# Shaping a minibinder for the ribonuclease P protein

Target, the ribonuclease P protein component from Flavobacteriales: MDRTYNKHEKLKSQKLIEKLFTEGKSVSAYPLRLVFMETTFDDNVPIKTGVSASKRHFKKAVDRNRIKRLMREAYRLNKTIYFNNITTSYALMILYIGNSKPTYQQTEQSMNKLFKKFTNATSKETNNEKTT

Starting binder, 66 residues: QTVEEAAQGFLDFVEPADDKGSDESPPEIMREFVARLREEGKFSDDEIEEVAKQGRQLYIEDYFGQ

Folding the sequences together gives this model.
């Protein structure tokens, strides 16, 4: 994986987003929540990721767009460290669940913690499949 | 209480989990919410299924709707 976050890596399917919120698992590192689900993609991309911020907490689109930009940058710059050992494909959605505007530094710190928790959660699932 | 009003209640039910950074997923939080509705006994099983559907859509629209 490289440090880009191009069109093919973005999660855009409305049906897949709905399935994530019906069947997905989660880990959290306040103020971020990661919802994820193992799946397959027709284009063989290993991970597709989307980001969003709550309209309930941020009424102005400019504020939501800034938060999403900070999350995308933190994701793009840090994903390579954590995703090298993934053996299956995942759909990821990263939600900003906080009530106040973050800095980039806060966003990056939480993103790294989130990735560590994701890696631990998916590694345990892989090991369990091996034993049964 | 209408199905639509109960579905709005899901967004309020999620806020404590968001505030404490719970690892519970939205489907897990929905399962807890539905269990409470069943205990209250105010809705049929079909109505509860519709509450869950509408509540999930409201949650998705909060993040992805225009």
């Amino acid at each position: 994986m490289d440090r880009t976050y191009n069109k093919h890596e973005k999660l855009k399917s409305q049906k897949l987003i709905e399935k994530l919120f019906t069947e997905g698992k989660s880990v959290s590192a306040y103020p971020l929540r990661l919802v994820f689900m193992e799946t397959t993609f027709d284009d063989n991309v290993p991970i597709k990721t989307g980001v969003s911020a709550s309209k309930r907490h941020f009424k102005k689109a400019v504020d939501r767009n800034r938060i999403k930009r900070l999350m995308r940058e933190a994701y793009r710059l840090n994903k390579t460290i954590y995703f090298n050992n993934i053996t299956t494909s995942y759909a990821l959605m990263i939600l900003y669940i906080g009530n106040s505007k973050p800095t980039y530094q806060q966003t990056e710190q939480s993103m790294n913690k989130l990735f560590k928790k994701f890696t631990n959660a998916t590694s345990k699932e892989t090991n369990n499949e091996k034993t049964t | 209480q209408t199905v639509e009003e109960a579905a709005q209640g899901f967004l309020d039910f999620v806020e404590p989990a968001d505030d404490k950074g719970s690892d519970e997923s939205p489907p897990e939080i929905m399962r807890e919410f539905v269990a409470r509705l069943r205990e209250e006994g105010k809705f049929s099983d079909d109505e509860i299924e519709e509450v869950a559907k509408q509540g999930r859509q409201l949650y998705i629209e909060d993040y992805f709707g225009q």

The target offers a hydrophobic patch around Ile17, Phe21 and Leu95, exposed backbone, and the basic side chains of Arg33, Lys55, Arg56 and Lys117. The binder meets these with three helices and their adjoining loops. Below, residues belong to the binder unless marked as the target's.

All structures and binding changes here are computed rather than measured.

## E15Q and D62A

Q: Do E15Q and D62A give better affinity than the starting design has?

A: No, predicted affinity is about equal. Both positions lose salt bridges to target Arg56, but Asp12 gains one, perhaps compensating. Ala62 keeps the backbone hydrogen bond to target Lys55. The start remains the running best.

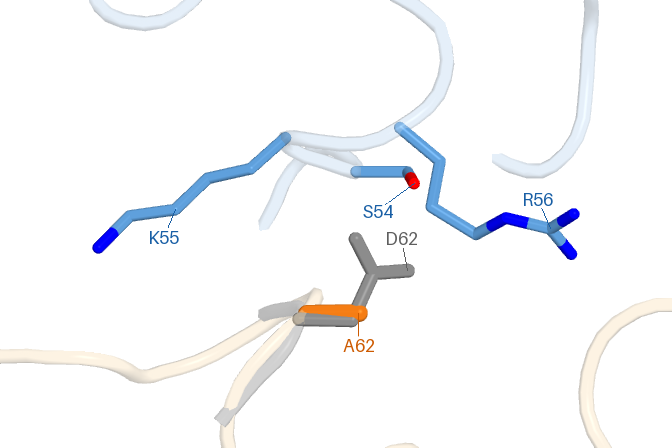
D62A beside target Ser54, Lys55 and Arg56, with the old side chain gray, the new orange and target residues blue. Here and below, any dashes link polar atoms that lie close in one sampled model; a bond that most other predictions lack is treated as absent in the text.

## S22D, D62K, F64Y and G65Y

Q: Are S22D, D62K, F64Y and G65Y together beneficial, detrimental or neutral?

A: Strongly detrimental, by prediction. No reliable pose emerges, so explanations are tentative: Lys62 may repel target Arg56, while Tyr64 brings a hydroxyl to the hydrophobic patch.

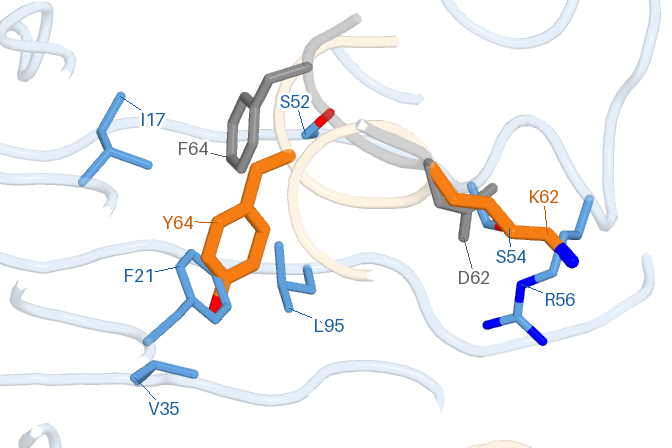
F64Y and D62K laid onto the earlier pose, near target Ile17, Phe21 and Arg56.

## E15D, E61I, D62E and Y63F

Q: Would E15D, E61I, D62E and Y63F raise or lower binding relative to the running best?

A: They are expected to lower it. The shorter Asp15 in helix 1 loses its bonds to target Arg56 and His57. In helix 3, Glu62 keeps its salt bridge, but Phe63 stops packing against target Ser52.

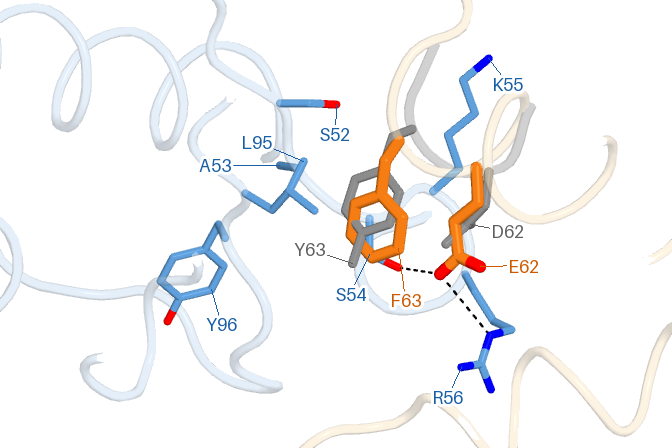
Y63F and D62E along target Ser52 through Arg56.

## R56I and D62N

Q: If the running best acquires R56I and D62N, which way does binding move?

A: Probably nowhere; the prediction stays flat. Ile56 only grazes target Thr22, where arginine rested. Asn62 preserves aspartate's hydrogen bonds without its salt bridge, again suggesting that this charge is dispensable.

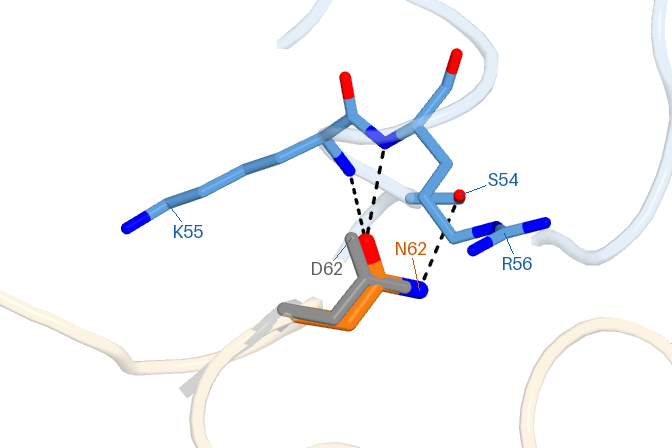
D62N beside target Ser54, Lys55 and Arg56.

## E15D, S22T, E24R and I60F

Q: Do E15D, S22T, E24R and I60F improve affinity?

A: No, computed affinity is about equal. Asp15 switches to target Arg33, taking over Asp18's salt bridge. Phe60 leaves target Phe21 and reaches target Gln14 and Ile17. The exchanges appear to balance.

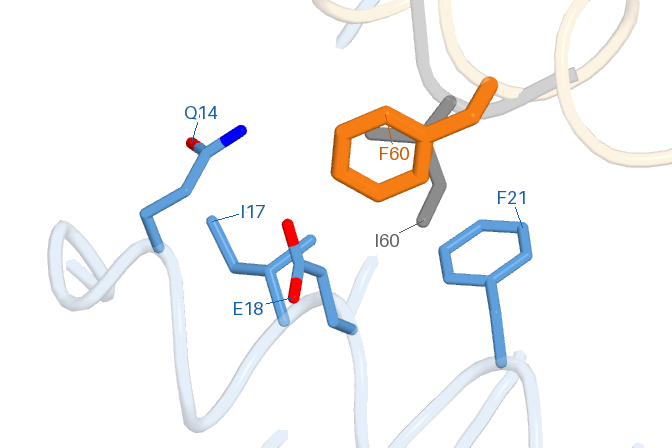
I60F among target Gln14, Ile17, Glu18 and Phe21.

## P26A and P27V

Q: Which label fits P26A with P27V: beneficial, detrimental or neutral?

A: Detrimental to predicted binding. Both prolines, at the start of helix 2, lie against target Phe21, and neither replacement keeps that packing. Proline rings suit aromatic faces and may also steady the neighbouring loop, where Ser25 now loses a hydrogen bond.

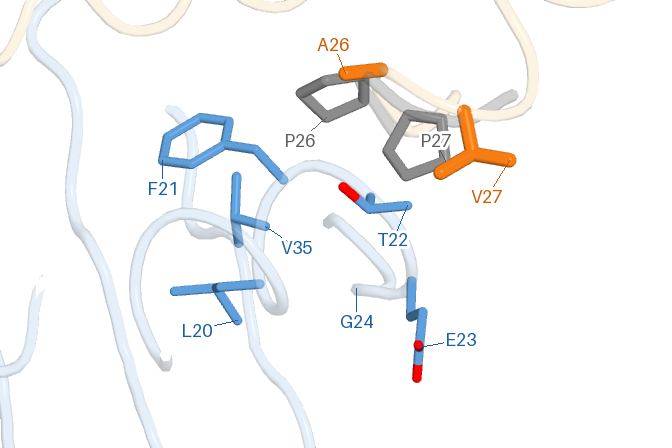
P26A and P27V near target Phe21, Thr22 and Val35.

## P26K and F64H

Q: Should P26K and F64H raise or lower binding?

A: Lower it sharply, the prediction says. The binder cannot be placed with confidence. Both original residues cover target Phe21, so polar replacements plausibly undermine that patch from two sides.

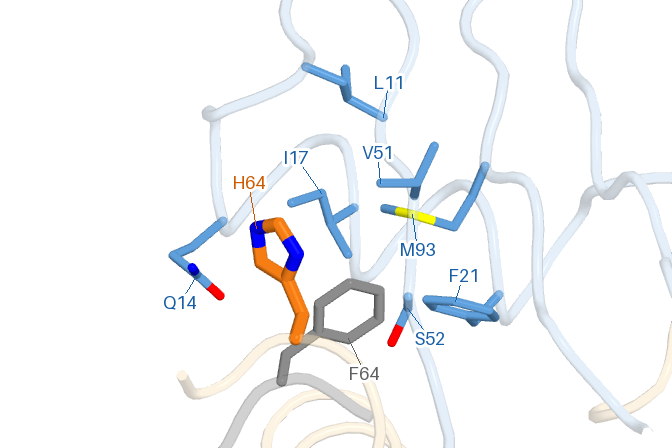
F64H near target Ile17, Phe21 and Met93.

## E24M and D62T

Q: Suppose the running best takes E24M and D62T. Where does binding go?

A: Downward, as modelled. Position 24 remains peripheral. Thr62 loses aspartate's side-chain bonds to target Ser54, Lys55 and Arg56, and Asp18 releases target Arg33. Since alanine is tolerated at 62, the bonds lost there cannot be the whole explanation.

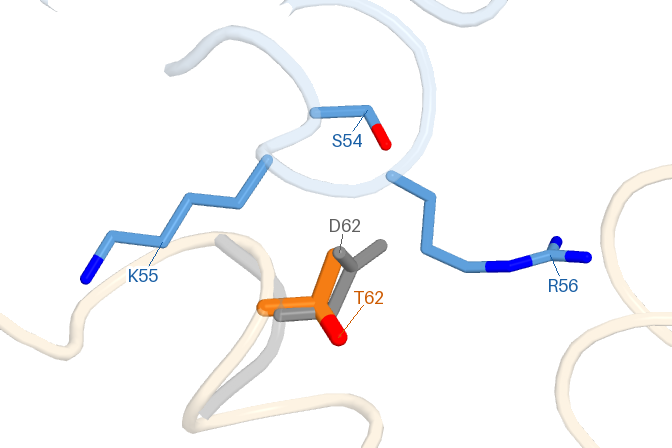
D62T beside target Ser54, Lys55 and Arg56.

## E15D, P27K, Y59H and I60T

Q: Do E15D, P27K, Y59H and I60T give better affinity?

A: No, poorer predicted affinity. Asp15 moves to target Arg33, Lys27 and Thr60 lose packing against target Phe21, and His59 loses target Leu95. Thinner hydrophobic cover is a likely cause, though no substitution is isolated.

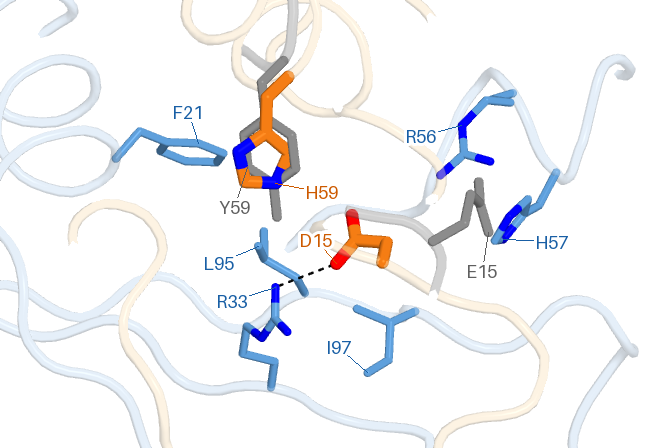
E15D and Y59H near target Phe21, Arg33, Arg56 and Leu95.

## L11K and R56L

Q: Is L11K with R56L beneficial, detrimental or neutral?

A: It is predicted to be severely detrimental, and yields no dependable pose. Leu11 normally rests against target Arg56, which could repel a lysine. Leu56 replaces the arginine touching target Thr22, but the earlier tolerance of isoleucine there makes Lys11 the likelier suspect.

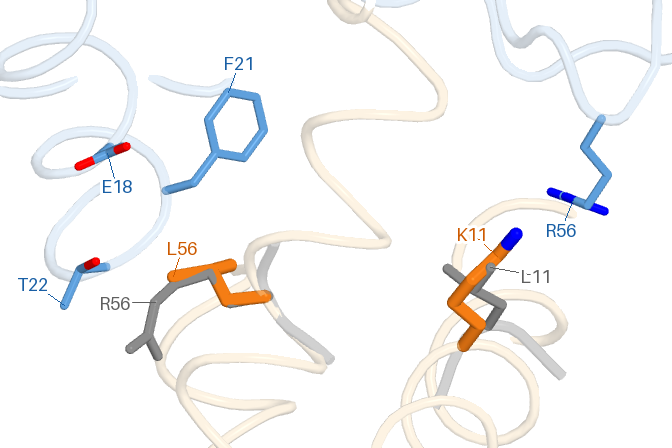
R56L and L11K with target Glu18, Phe21, Thr22 and Arg56.

## E24A and Q57R

Q: Would E24A and Q57R raise or lower binding?

A: They are expected to raise it, and this variant becomes the running best. Direct contacts do not explain why: before and after, position 24 merely brushes target Ser26 and Arg33, and 57 has no steady partner. Helix 1 rearranges its contacts, with Val14's backbone engaging target Arg33 as Asp18 lets go.

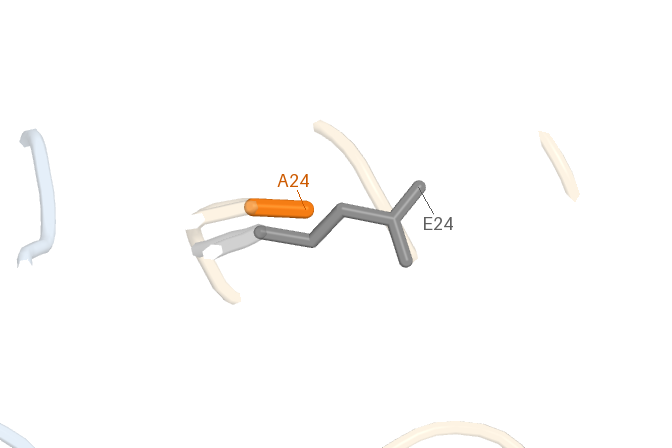
E24A, with no target residue close enough to draw.

## Y59F and G65L

Q: If the running best gains Y59F and G65L, which way does binding move?

A: Far downward, by prediction. Phe59 keeps its packing but lacks the hydroxyl that bonds to target Arg33. Leu65 retains the backbone bond to target Lys55, yet neighbouring contacts shift. The tail may need glycine's flexibility or small size.

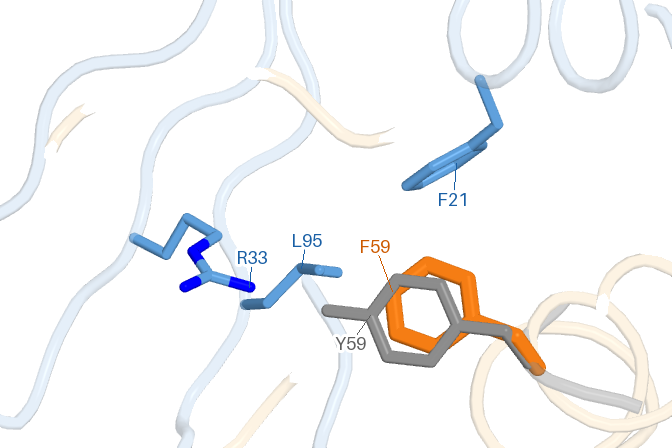
Y59F beside target Phe21, Arg33 and Leu95.

## F33Y and Y59R

Q: Do F33Y and Y59R give better affinity than the running best has?

A: No, modelled affinity is about equal. Position 33 stays off the interface. Arg59 still lies against target Phe21, though it trades a hydrogen bond to target Arg33 for a nearby like charge. That tolerance casts suspicion on G65L in the previous variant.

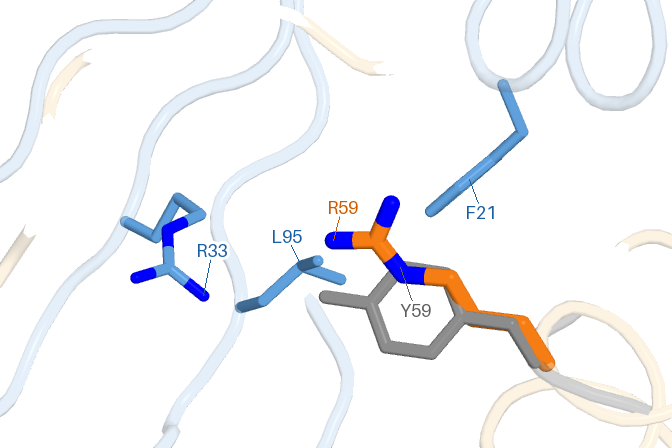
Y59R beside target Phe21, Arg33 and Leu95.

## D23S, R56Y, E61D and F64I

Q: Beneficial, detrimental or neutral: which describes D23S, R56Y, E61D and F64I?

A: Detrimental, as computed. Ser23 gives up the salt bridge to target Lys117 and the hydrogen bond to target Ser28. Ile64 keeps target Ile17 and Phe21 but loses target Ser52, Met93 and Leu95. Either change could outweigh Asp61's new backbone bond.

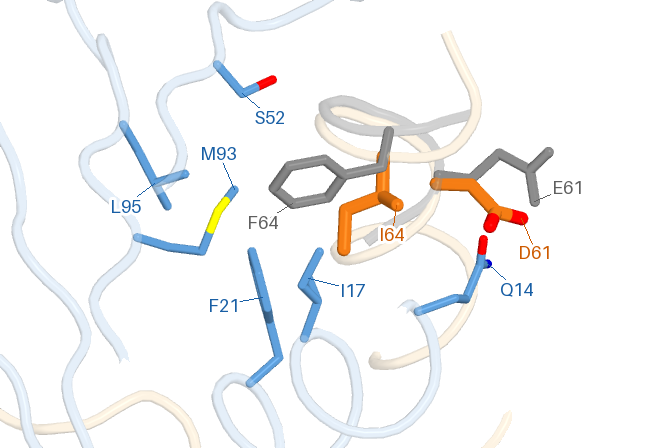
F64I and E61D with target Ile17, Phe21, Met93 and Leu95.

## K20F and G21I

Q: Would K20F and G21I raise or lower binding?

A: Neither; predicted binding is about unchanged. Phe20 loses lysine's contact with target Tyr30, while Ile21 settles against target Ser28, Tyr30 and Ile97. Added contact need not improve a design.

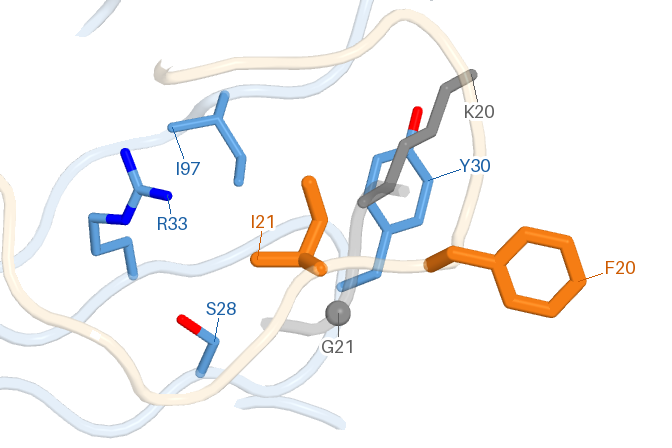
G21I and K20F near target Ser28, Tyr30 and Ile97.

## D19R, I29M, Y59L and F64L

Q: With D19R, I29M, Y59L and F64L added, where does binding go?

A: Upward, by prediction, and all four join the running best. Arg19 and Met29 only skim the target. The leucines cover less than the aromatics did: Leu59 retains target Phe21, and Leu64 target Ile17 and Met93. Meanwhile Glu15 regains target His57 and Asp18 regains target Arg33. Smaller side chains may let the binder seat better, but credit belongs to the set.

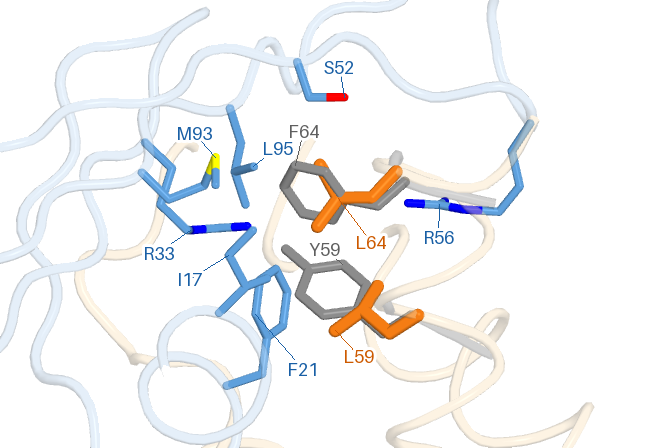
F64L and Y59L near target Ile17, Phe21 and Met93.

## R56M and E61N

Q: Do R56M and E61N give better affinity than the running best has?

A: Yes, better predicted affinity, and both are kept. Met56 drops target Thr22 but stays against target Phe21, a suitable partner for its flexible, nonpolar chain. Asn61 preserves the backbone bond to target Lys55. Arg57, acquired earlier, now forms a salt bridge with target Glu18, which may contribute.

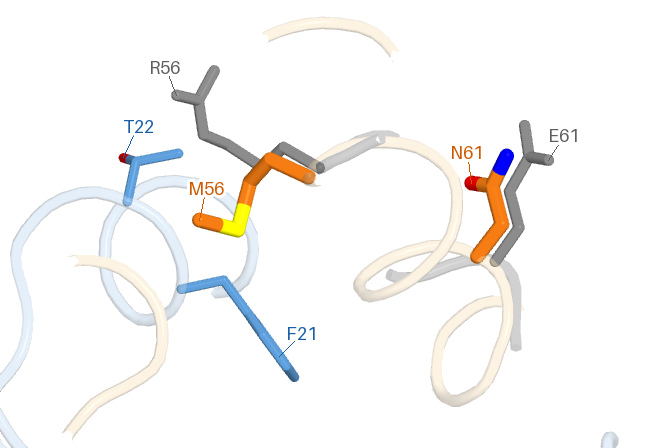
R56M and E61N with target Phe21 and Thr22.

## What this target wants

The overall best carries D19R, E24A, I29M, R56M, Q57R, Y59L, E61N and F64L. It has a confidently modelled interface and is predicted to bind far better than the start.

Final sequence: QTVEEAAQGFLDFVEPADRKGSDASPPEMMREFVARLREEGKFSDDEIEEVAKQGMRLLINDYLGQ

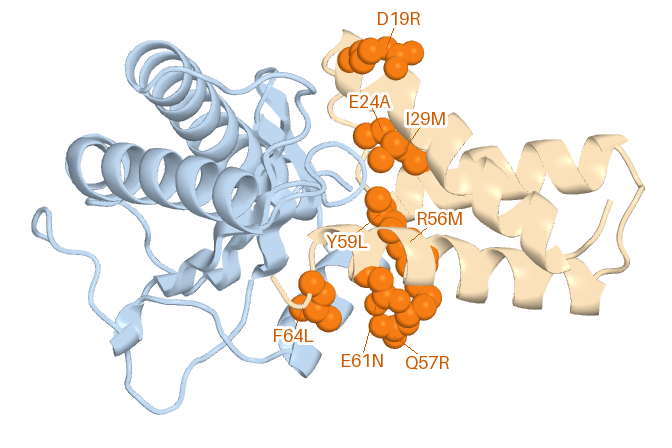
The final complex, with the target pale blue, the binder pale orange and substituted side chains as orange spheres.

The predictions favor hydrophobic cover for target Phe21, supplied by Pro26, Met56, Leu59, Ile60 and Tyr63, with Pro27 alongside and Leu64 against target Ile17. Positions 59 and 64 need not be aromatic.

Around that core they favor complementary charges: Glu15 and Asp62 with target Arg56, Asp18 with target Arg33, Asp23 with target Lys117, and Arg57 with target Glu18. The charges at 15 and 62 appear negotiable. Backbone hydrogen bonds from positions 61 to 64 fasten the binder to target Ser52 and Lys55.

They disfavor replacing the prolines, lysine at 11 or 62, histidine or tyrosine at 64, and bulky residues at Gly65. Each warning is an inference, since every one of these substitutions comes in combination with others.